# Reshaping an antibody interface against YdgT

The binder covers a mostly helical surface of YdgT, a transcription modulator from Salmonella paratyphi A. Aromatic and aliphatic side chains mix there with charged ones, and the site extends to the target's C-terminus.

Target sequence: MTVQDYLLKFRKISSLESLEKLFDHLNYTLTDDMDIVNMYRAADHRRAELVSGGRLFDVGQVPQSVWRYVQ

Starting antibody Fv: VH: QITLKESGPTLVKPTQTLTLTCTFSGFSLSLSTIRFSWIRQPPGKALEWLASIFANDQKHYNPSLKSRLTVTKDTSKNQVVLTMTNMDPVDTATYYCARNIHFEFAYWGQGTLVTVSS VL: DIQMTQSPSSLSTSVGDRVTITCRASQDISDILAWYQQKPGKAPKLLIYDASKLQSGVASRFSGSGSGTDFTFTISSLQPEDVATYFCQQGLTRHYTFGQGTKLEIK

Modelled complex:
Amino acid sequence: MTVQDYLLKFRKISSLESLEKLFDHLNYTLTDDMDIVNMYRAADHRRAELVSGGRLFDVGQVPQSVWRYVQ
Amino acid sequence: QITLKESGPTLVKPTQTLTLTCTFSGFSLSLSTIRFSWIRQPPGKALEWLASIFANDQKHYNPSLKSRLTVTKDTSKNQVVLTMTNMDPVDTATYYCARNIHFEFAYWGQGTLVTVSS
Amino acid sequence: DIQMTQSPSSLSTSVGDRVTITCRASQDISDILAWYQQKPGKAPKLLIYDASKLQSGVASRFSGSGSGTDFTFTISSLQPEDVATYFCQQGLTRHYTFGQGTKLEIK
Repeated sequence: MTVQDYLLKFRKISSLESLEKLFDHLNYTLTDDMDIVNMYRAADHRRAELVSGGRLFDVGQVPQSVWRYVQ
Repeated sequence: QITLKESGPTLVKPTQTLTLTCTFSGFSLSLSTIRFSWIRQPPGKALEWLASIFANDQKHYNPSLKSRLTVTKDTSKNQVVLTMTNMDPVDTATYYCARNIHFEFAYWGQGTLVTVSS
Repeated sequence: DIQMTQSPSSLSTSVGDRVTITCRASQDISDILAWYQQKPGKAPKLLIYDASKLQSGVASRFSGSGSGTDFTFTISSLQPEDVATYFCQQGLTRHYTFGQGTKLEIK
């Protein structure tokens, strides 16, 4: 699955608490290295959206100023 | 500003257990988004990743050292703790606490040199 | 584990020169590669992530390229403050591994 595919899964979620539960599930269940990488990228992207008041960003378009809140 | 600082003993004897603490600050996000790693560097040698702990308390260990390593966190104290058993002189290294950004280590502590000798 | 091999192990060159360091992975790691600078007695500093993306606050003379197994790190014009050891690191697997380092000196 791509980063965009995982992001669409995470976008069904509106709270950081629920996002971390889905992340936890996928982090334990995924076995393919590239699926894990893409899932991690999507999870961090969705965390950035949620800490920005739910504002949506396209993949690769999260502002640098937002990343410090996810880090 | 994000900061990390390692603390613990600088000298241990062979067979002893090393306990290192990483104290962190400067986060504006909940601790559930934080991923921390321990990395060591023997003098003049390559960096070696030891362990990582995720916000959901999931832990990953270097498979060659897994039986000797335990990583835990205490969110009330802003601390991540590494325990490494059965220390040997080859484990002499600078030990770093680092925070992962994606798949890389964007923030590092200053490191603490741990010498293992009789 | 994925082995990361750097070349050269050391390098001495002049201020203003172009510096090139290579890193080879023992298996395909896509673009999940980072480059670090480490000065004596200091922690590593992240310069490049995802093979070619510049970390925030890092000078534009630093760049990276490559994908798969072969990666290149470049300093377009060496400055005196760039004297350091440089490391690559793979992040594809959750068993992170580092290159042995390249020590860069000024003549």

H: and L: mark the binder's heavy and light chains, and target residues have no prefix. Numbering is sequential along each chain. All structures and binding effects described here are computed, not measured.

Initially, H:F54 rests against F23 and Y40, L:R94 hydrogen-bonds to N27 and Y40, and L:D31 and L:D50 form salt bridges with R41. Each design is compared with its parent, the best design so far.

## Design 1: H:T33→S, H:I101→F, L:I32→V

Predicted affinity increases, and this design becomes the parent. In CDR-H1, threonine lies against R47, whereas serine hydrogen-bonds to it and touches F23. In CDR-H3, the larger phenylalanine reaches V70 as well as Q71, while L:V32 keeps the V37 contact. The gain comes despite a lost salt bridge between H:R35 and D44, and no single change can claim it.

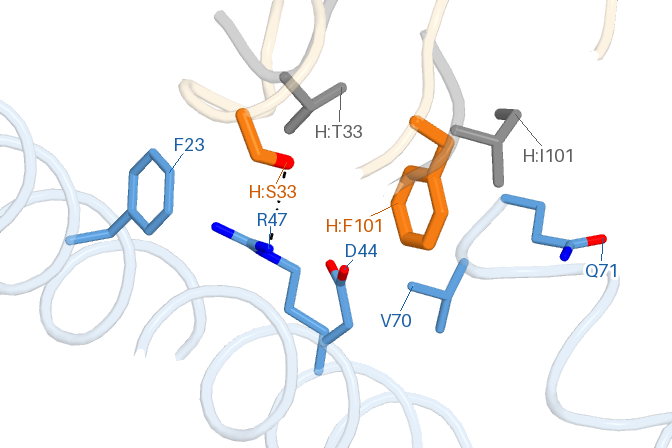
H:T33→S and H:I101→F near F23, R47, V70 and Q71, with the old binder overlaid on the new pose, old side chains gray, new ones orange and target residues blue. Each close-up shows one of several predicted models, with close polar atoms joined by dashes; only those that persist from model to model count as bonds in the text.

## Design 2: H:D57→W, H:F103→Y, L:D31→T

Together these changes are predicted to be neutral. H:F103 contacts V37, Y40 and R41, but tyrosine only grazes R41. Threonine in CDR-L1 gives up the R41 salt bridge, and neither residue at H:57 steadily meets the target. New backbone hydrogen bonds from H:Q58 may offset the losses.

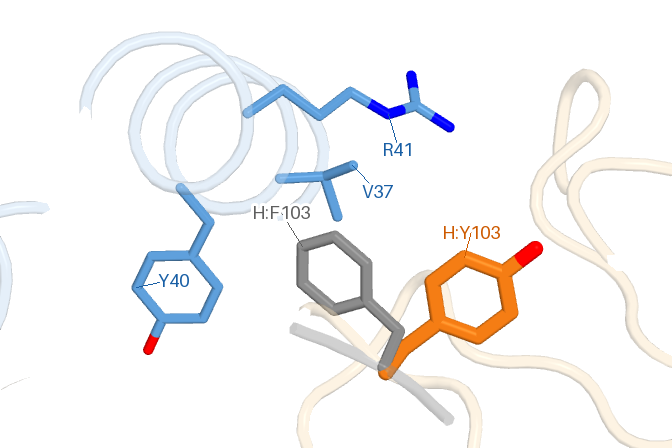
H:F103→Y beside V37, Y40 and R41.

## Design 3: H:F101→G

Predicted affinity holds steady. Removing the ring loses its contacts with V70 and Q71, but H:L31 now meets V70, which may compensate. The parent keeps its phenylalanine.

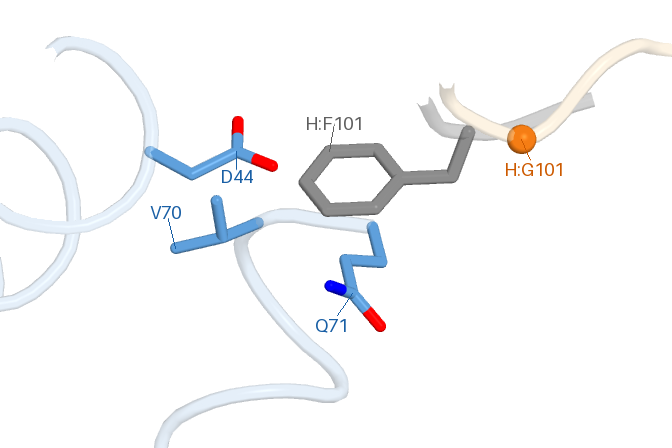
H:F101→G near D44, V70 and Q71.

## Design 4: H:N56→A, L:V32→I, L:T93→S

The modelled interface deteriorates. Alanine in CDR-H2 still touches D24 but cannot supply asparagine's hydrogen bond. L:32 stays against V37, and L:93 still only brushes D33. The missing bond is a plausible cause, though it is not tested alone.

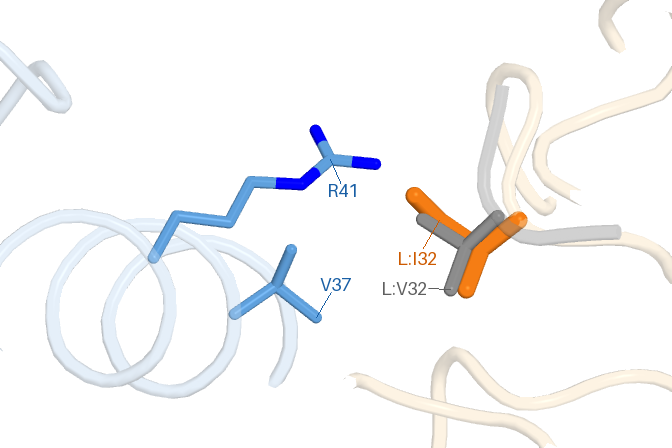
L:V32→I beside V37 and R41.

## Design 5: H:F54→T, H:H102→S, L:T93→S

This combination is predicted to be deleterious. Threonine in CDR-H2 loses the ring's contacts with F23, N27 and Y40. Serine in CDR-H3 hardly reaches D44, to which histidine hydrogen-bonds, and L:93 remains peripheral. Either heavy-chain loss could contribute.

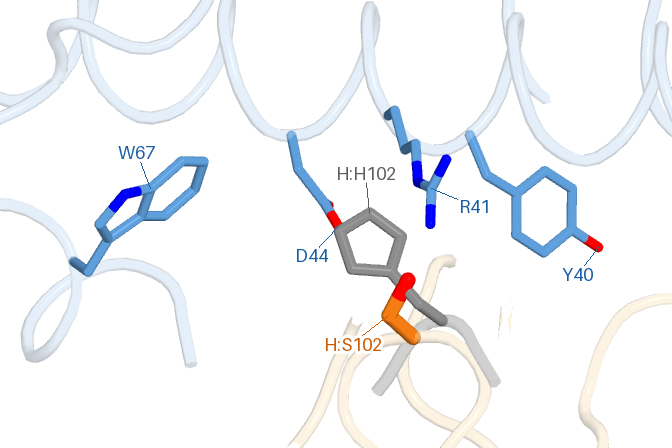
H:H102→S among Y40, R41, D44 and W67.

## Design 6: H:A106→L

The modelled interface improves, and leucine is carried forward. Alanine at this CDR-H3 position has no lasting target contact, whereas leucine lies against the terminal Q71. Its longer nonpolar side chain probably spans a gap that a methyl group cannot.

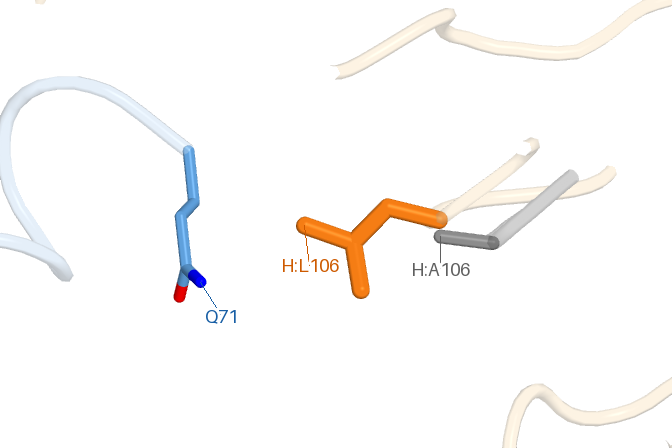
H:A106→L next to Q71.

## Design 7: H:H102→S

On its own, this change is predicted to be neutral. Histidine rests against D44 in this parent, and serine hydrogen-bonds to it instead. A small hydroxyl side chain appears to be an adequate partner for this acidic residue.

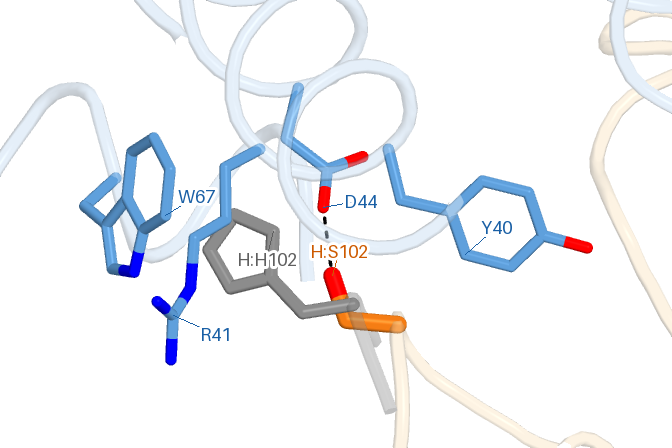
H:H102→S with D44 and nearby Y40, R41 and W67.

## Design 8: H:S28→W

Predicted affinity is essentially unchanged. Serine in CDR-H1 makes no stable contact, while tryptophan reaches R68 and neighbouring H:L29 meets V51 and Y69. Meanwhile H:F101 leaves D44. Added contact does not automatically make a better design.

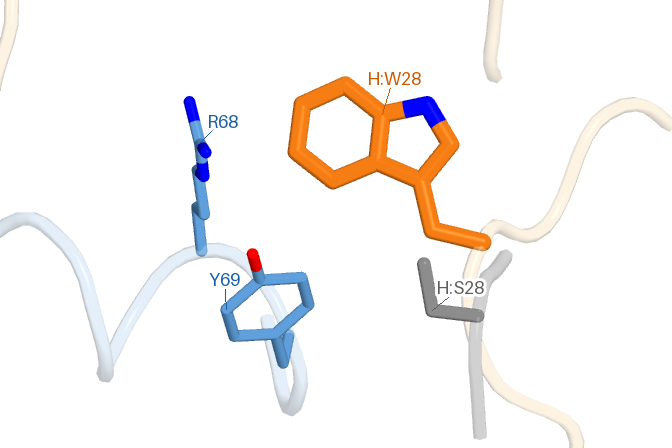
H:S28→W beside R68 and Y69.

## Design 9: H:Y107→Q

Predicted affinity probably decreases. Both side chains only skim Q71 from the end of CDR-H3, so local contacts explain little. Any cost may be indirect, since CDR-H2 loses packing against F23, D24 and Y28.

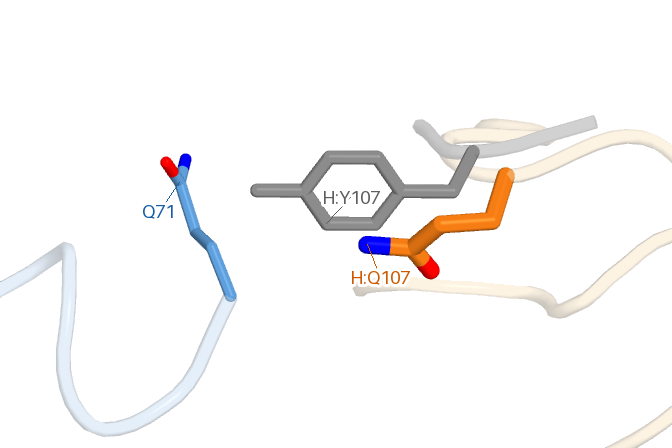
H:Y107→Q near Q71.

## Design 10: H:F54→S, H:H102→S, L:T93→S

The modelled interface is about as good as the parent's. H:S54 gives up the contacts with F23, N27 and Y40, H:S102 hydrogen-bonds to D44, and L:93 stays marginal. That bond may help explain the contrast with design 5, but the parent and the residue at H:54 also differ.

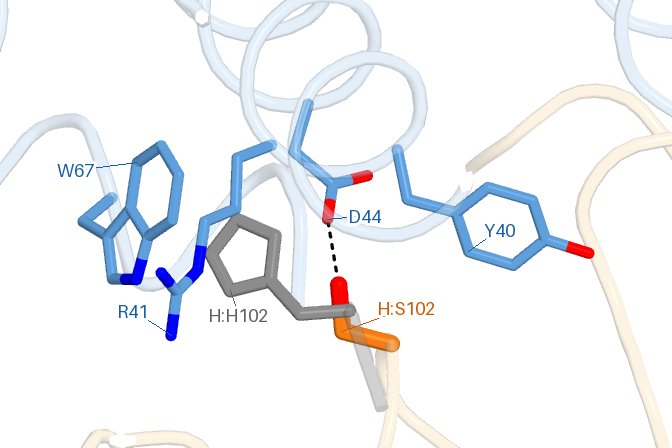
H:H102→S shown with Y40, R41, D44 and W67.

## Design 11: H:H102→E

Glutamate is predicted to be neutral here. Like histidine it touches D44, now bringing negative charges close together, but it also contacts R41. The arginine's positive charge may balance the repulsion.

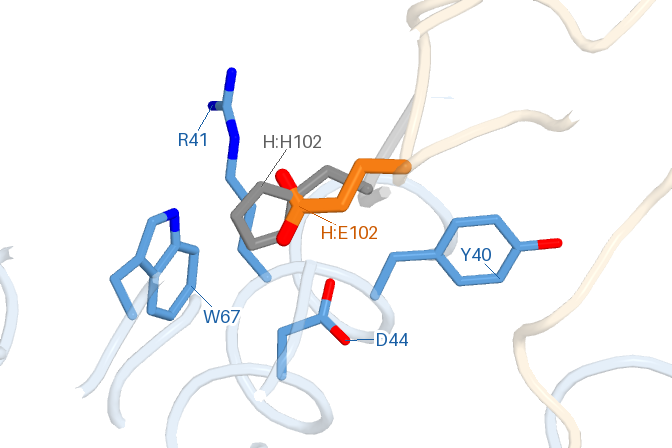
H:H102→E among Y40, R41, D44 and W67.

## Design 12: H:F54→H

Predicted affinity stays level. Histidine loses phenylalanine's contacts with F23 and N27, but remains against Y40 and hydrogen-bonds to it. The polar ring seems to make an even trade.

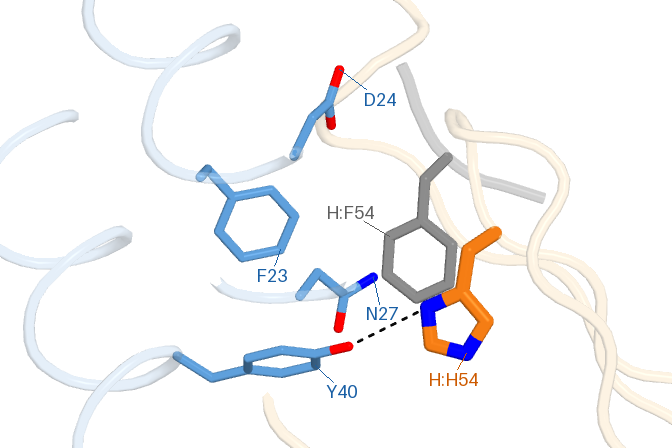
H:F54→H near F23, D24, N27 and Y40.

## Design 13: H:F54→H, H:Q58→K, L:V32→I

Predicted affinity decreases sharply. In CDR-H2, glutamine hydrogen-bonds to N27 and the D24 backbone and lies against Y28, whereas lysine keeps only N27, bonding to its backbone. H:H54 now scarcely meets N27 and Y40, and L:32 retains V37. Because H:F54→H alone is tolerated, suspicion falls on the other changes or the combination. Unlike glutamine's amide, lysine's charged tip cannot accept hydrogen bonds, so it may suit this polar patch poorly.

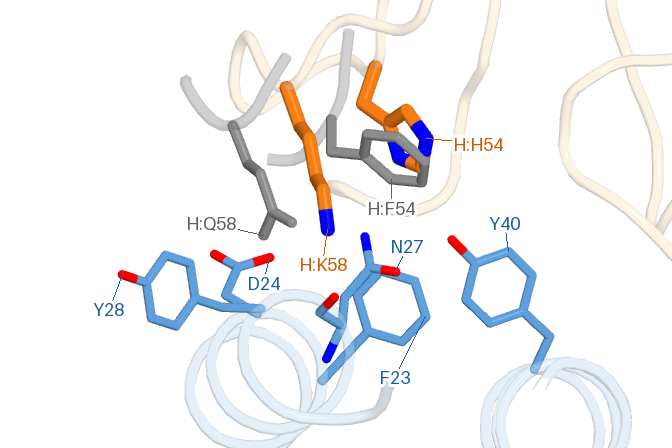
H:Q58→K and H:F54→H near F23, D24, N27, Y28 and Y40.

## Design 14: H:F103→W

This change is predicted to be beneficial and joins the parent. Phenylalanine packs against V37 and R41, yet the larger tryptophan only grazes them, so its own contacts do not explain the gain. H:H102 now reaches W67 and L:V32 reaches M34, suggesting that the indole helps position neighbouring residues.

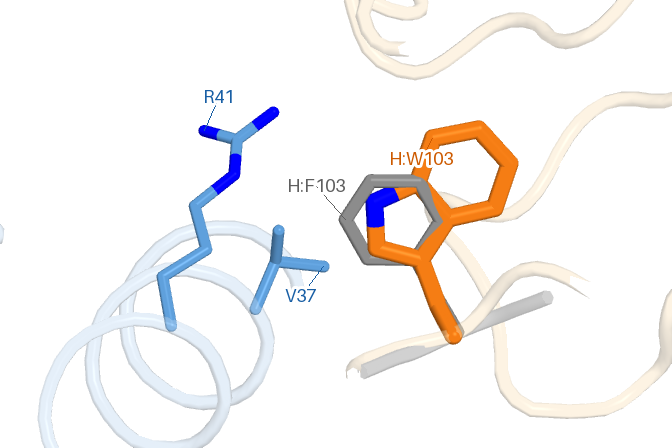
H:F103→W beside V37 and R41.

## Design 15: H:F101→S, L:V32→Y, L:R94→I

The modelled interface deteriorates greatly, and the binder shifts on the target. In CDR-L3, isoleucine touches only V37, losing arginine's hydrogen bonds to N27 and Y40 and its packing against I36 and Y40. H:S101 trades the ring's broad contact for a hydrogen bond to Q71, while L:Y32 leaves M34 and V37 for R41. Losing the arginine's network may well matter, but the effects cannot be separated.

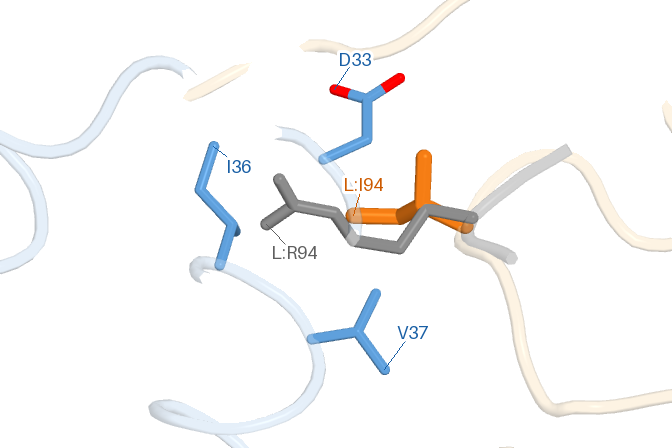
L:R94→I near D33, I36 and V37, with the old binder overlaid on the new pose.

## Design 16: H:H102→S

In the current parent, serine leaves predicted affinity about the same. It preserves histidine's side-chain and backbone hydrogen bonds to D44 and its R41 contact, while exchanging W67 for Y40. The imidazole ring appears dispensable.

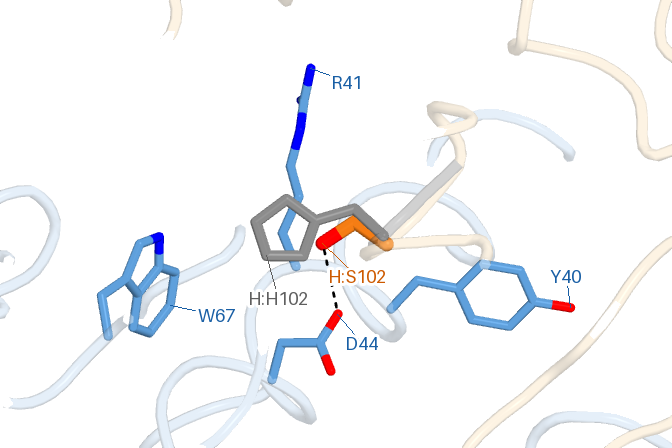
H:H102→S alongside Y40, R41, D44 and W67.

## Design 17: H:F101→L

Leucine is predicted to be deleterious. Phenylalanine now spans D44, W67, V70 and Q71, and leucine retains only Q71. Since glycine is tolerated in design 3, the ring is not a universal requirement. It may matter more in this parent, where its contacts are broader.

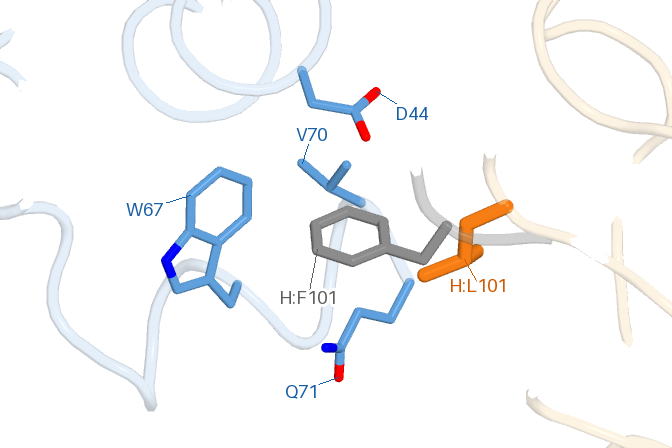
H:F101→L near D44, W67, V70 and Q71.

## The final design

Design 14 is the best overall, with a modelled interface far better than the starting one. It carries H:T33→S, H:I101→F, H:F103→W, H:A106→L and L:I32→V.

Final sequence: VH: QITLKESGPTLVKPTQTLTLTCTFSGFSLSLSSIRFSWIRQPPGKALEWLASIFANDQKHYNPSLKSRLTVTKDTSKNQVVLTMTNMDPVDTATYYCARNFHWEFLYWGQGTLVTVSS VL: DIQMTQSPSSLSTSVGDRVTITCRASQDISDVLAWYQQKPGKAPKLLIYDASKLQSGVASRFSGSGSGTDFTFTISSLQPEDVATYFCQQGLTRHYTFGQGTKLEIK

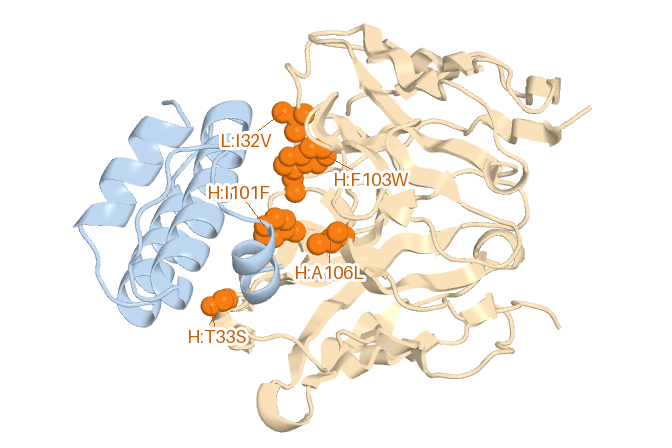
The whole final complex, with the target pale blue, the binder pale orange and side chains that differ from the start as orange spheres.

## What YdgT wants from a binder

The predictions favor large hydrophobic side chains at selected CDR-H3 positions: H:F101 against W67, V70 and Q71, H:L106 against Q71, and H:W103, whose benefit seems indirect. Single changes support each choice. The smaller H:S33 and L:V32 are favored only as part of a group.

Elsewhere, the modelled interface uses hydrogen-bonding side chains, with H:N56, H:Q58 and L:R94 facing D24, N27 and Y40. Evidence for keeping them comes from combined changes. Acidic L:D31 and L:D50 pair with R41, although one design loses the former without a net cost. H:102 is permissive, accepting histidine, serine or glutamate, and H:54 accepts histidine as well as phenylalanine.

The predictions argue against leucine at H:101 in the final setting, probably against glutamine at H:107, and against combinations that disrupt the polar contacts around D24, N27 and Y40 while enlarging L:32.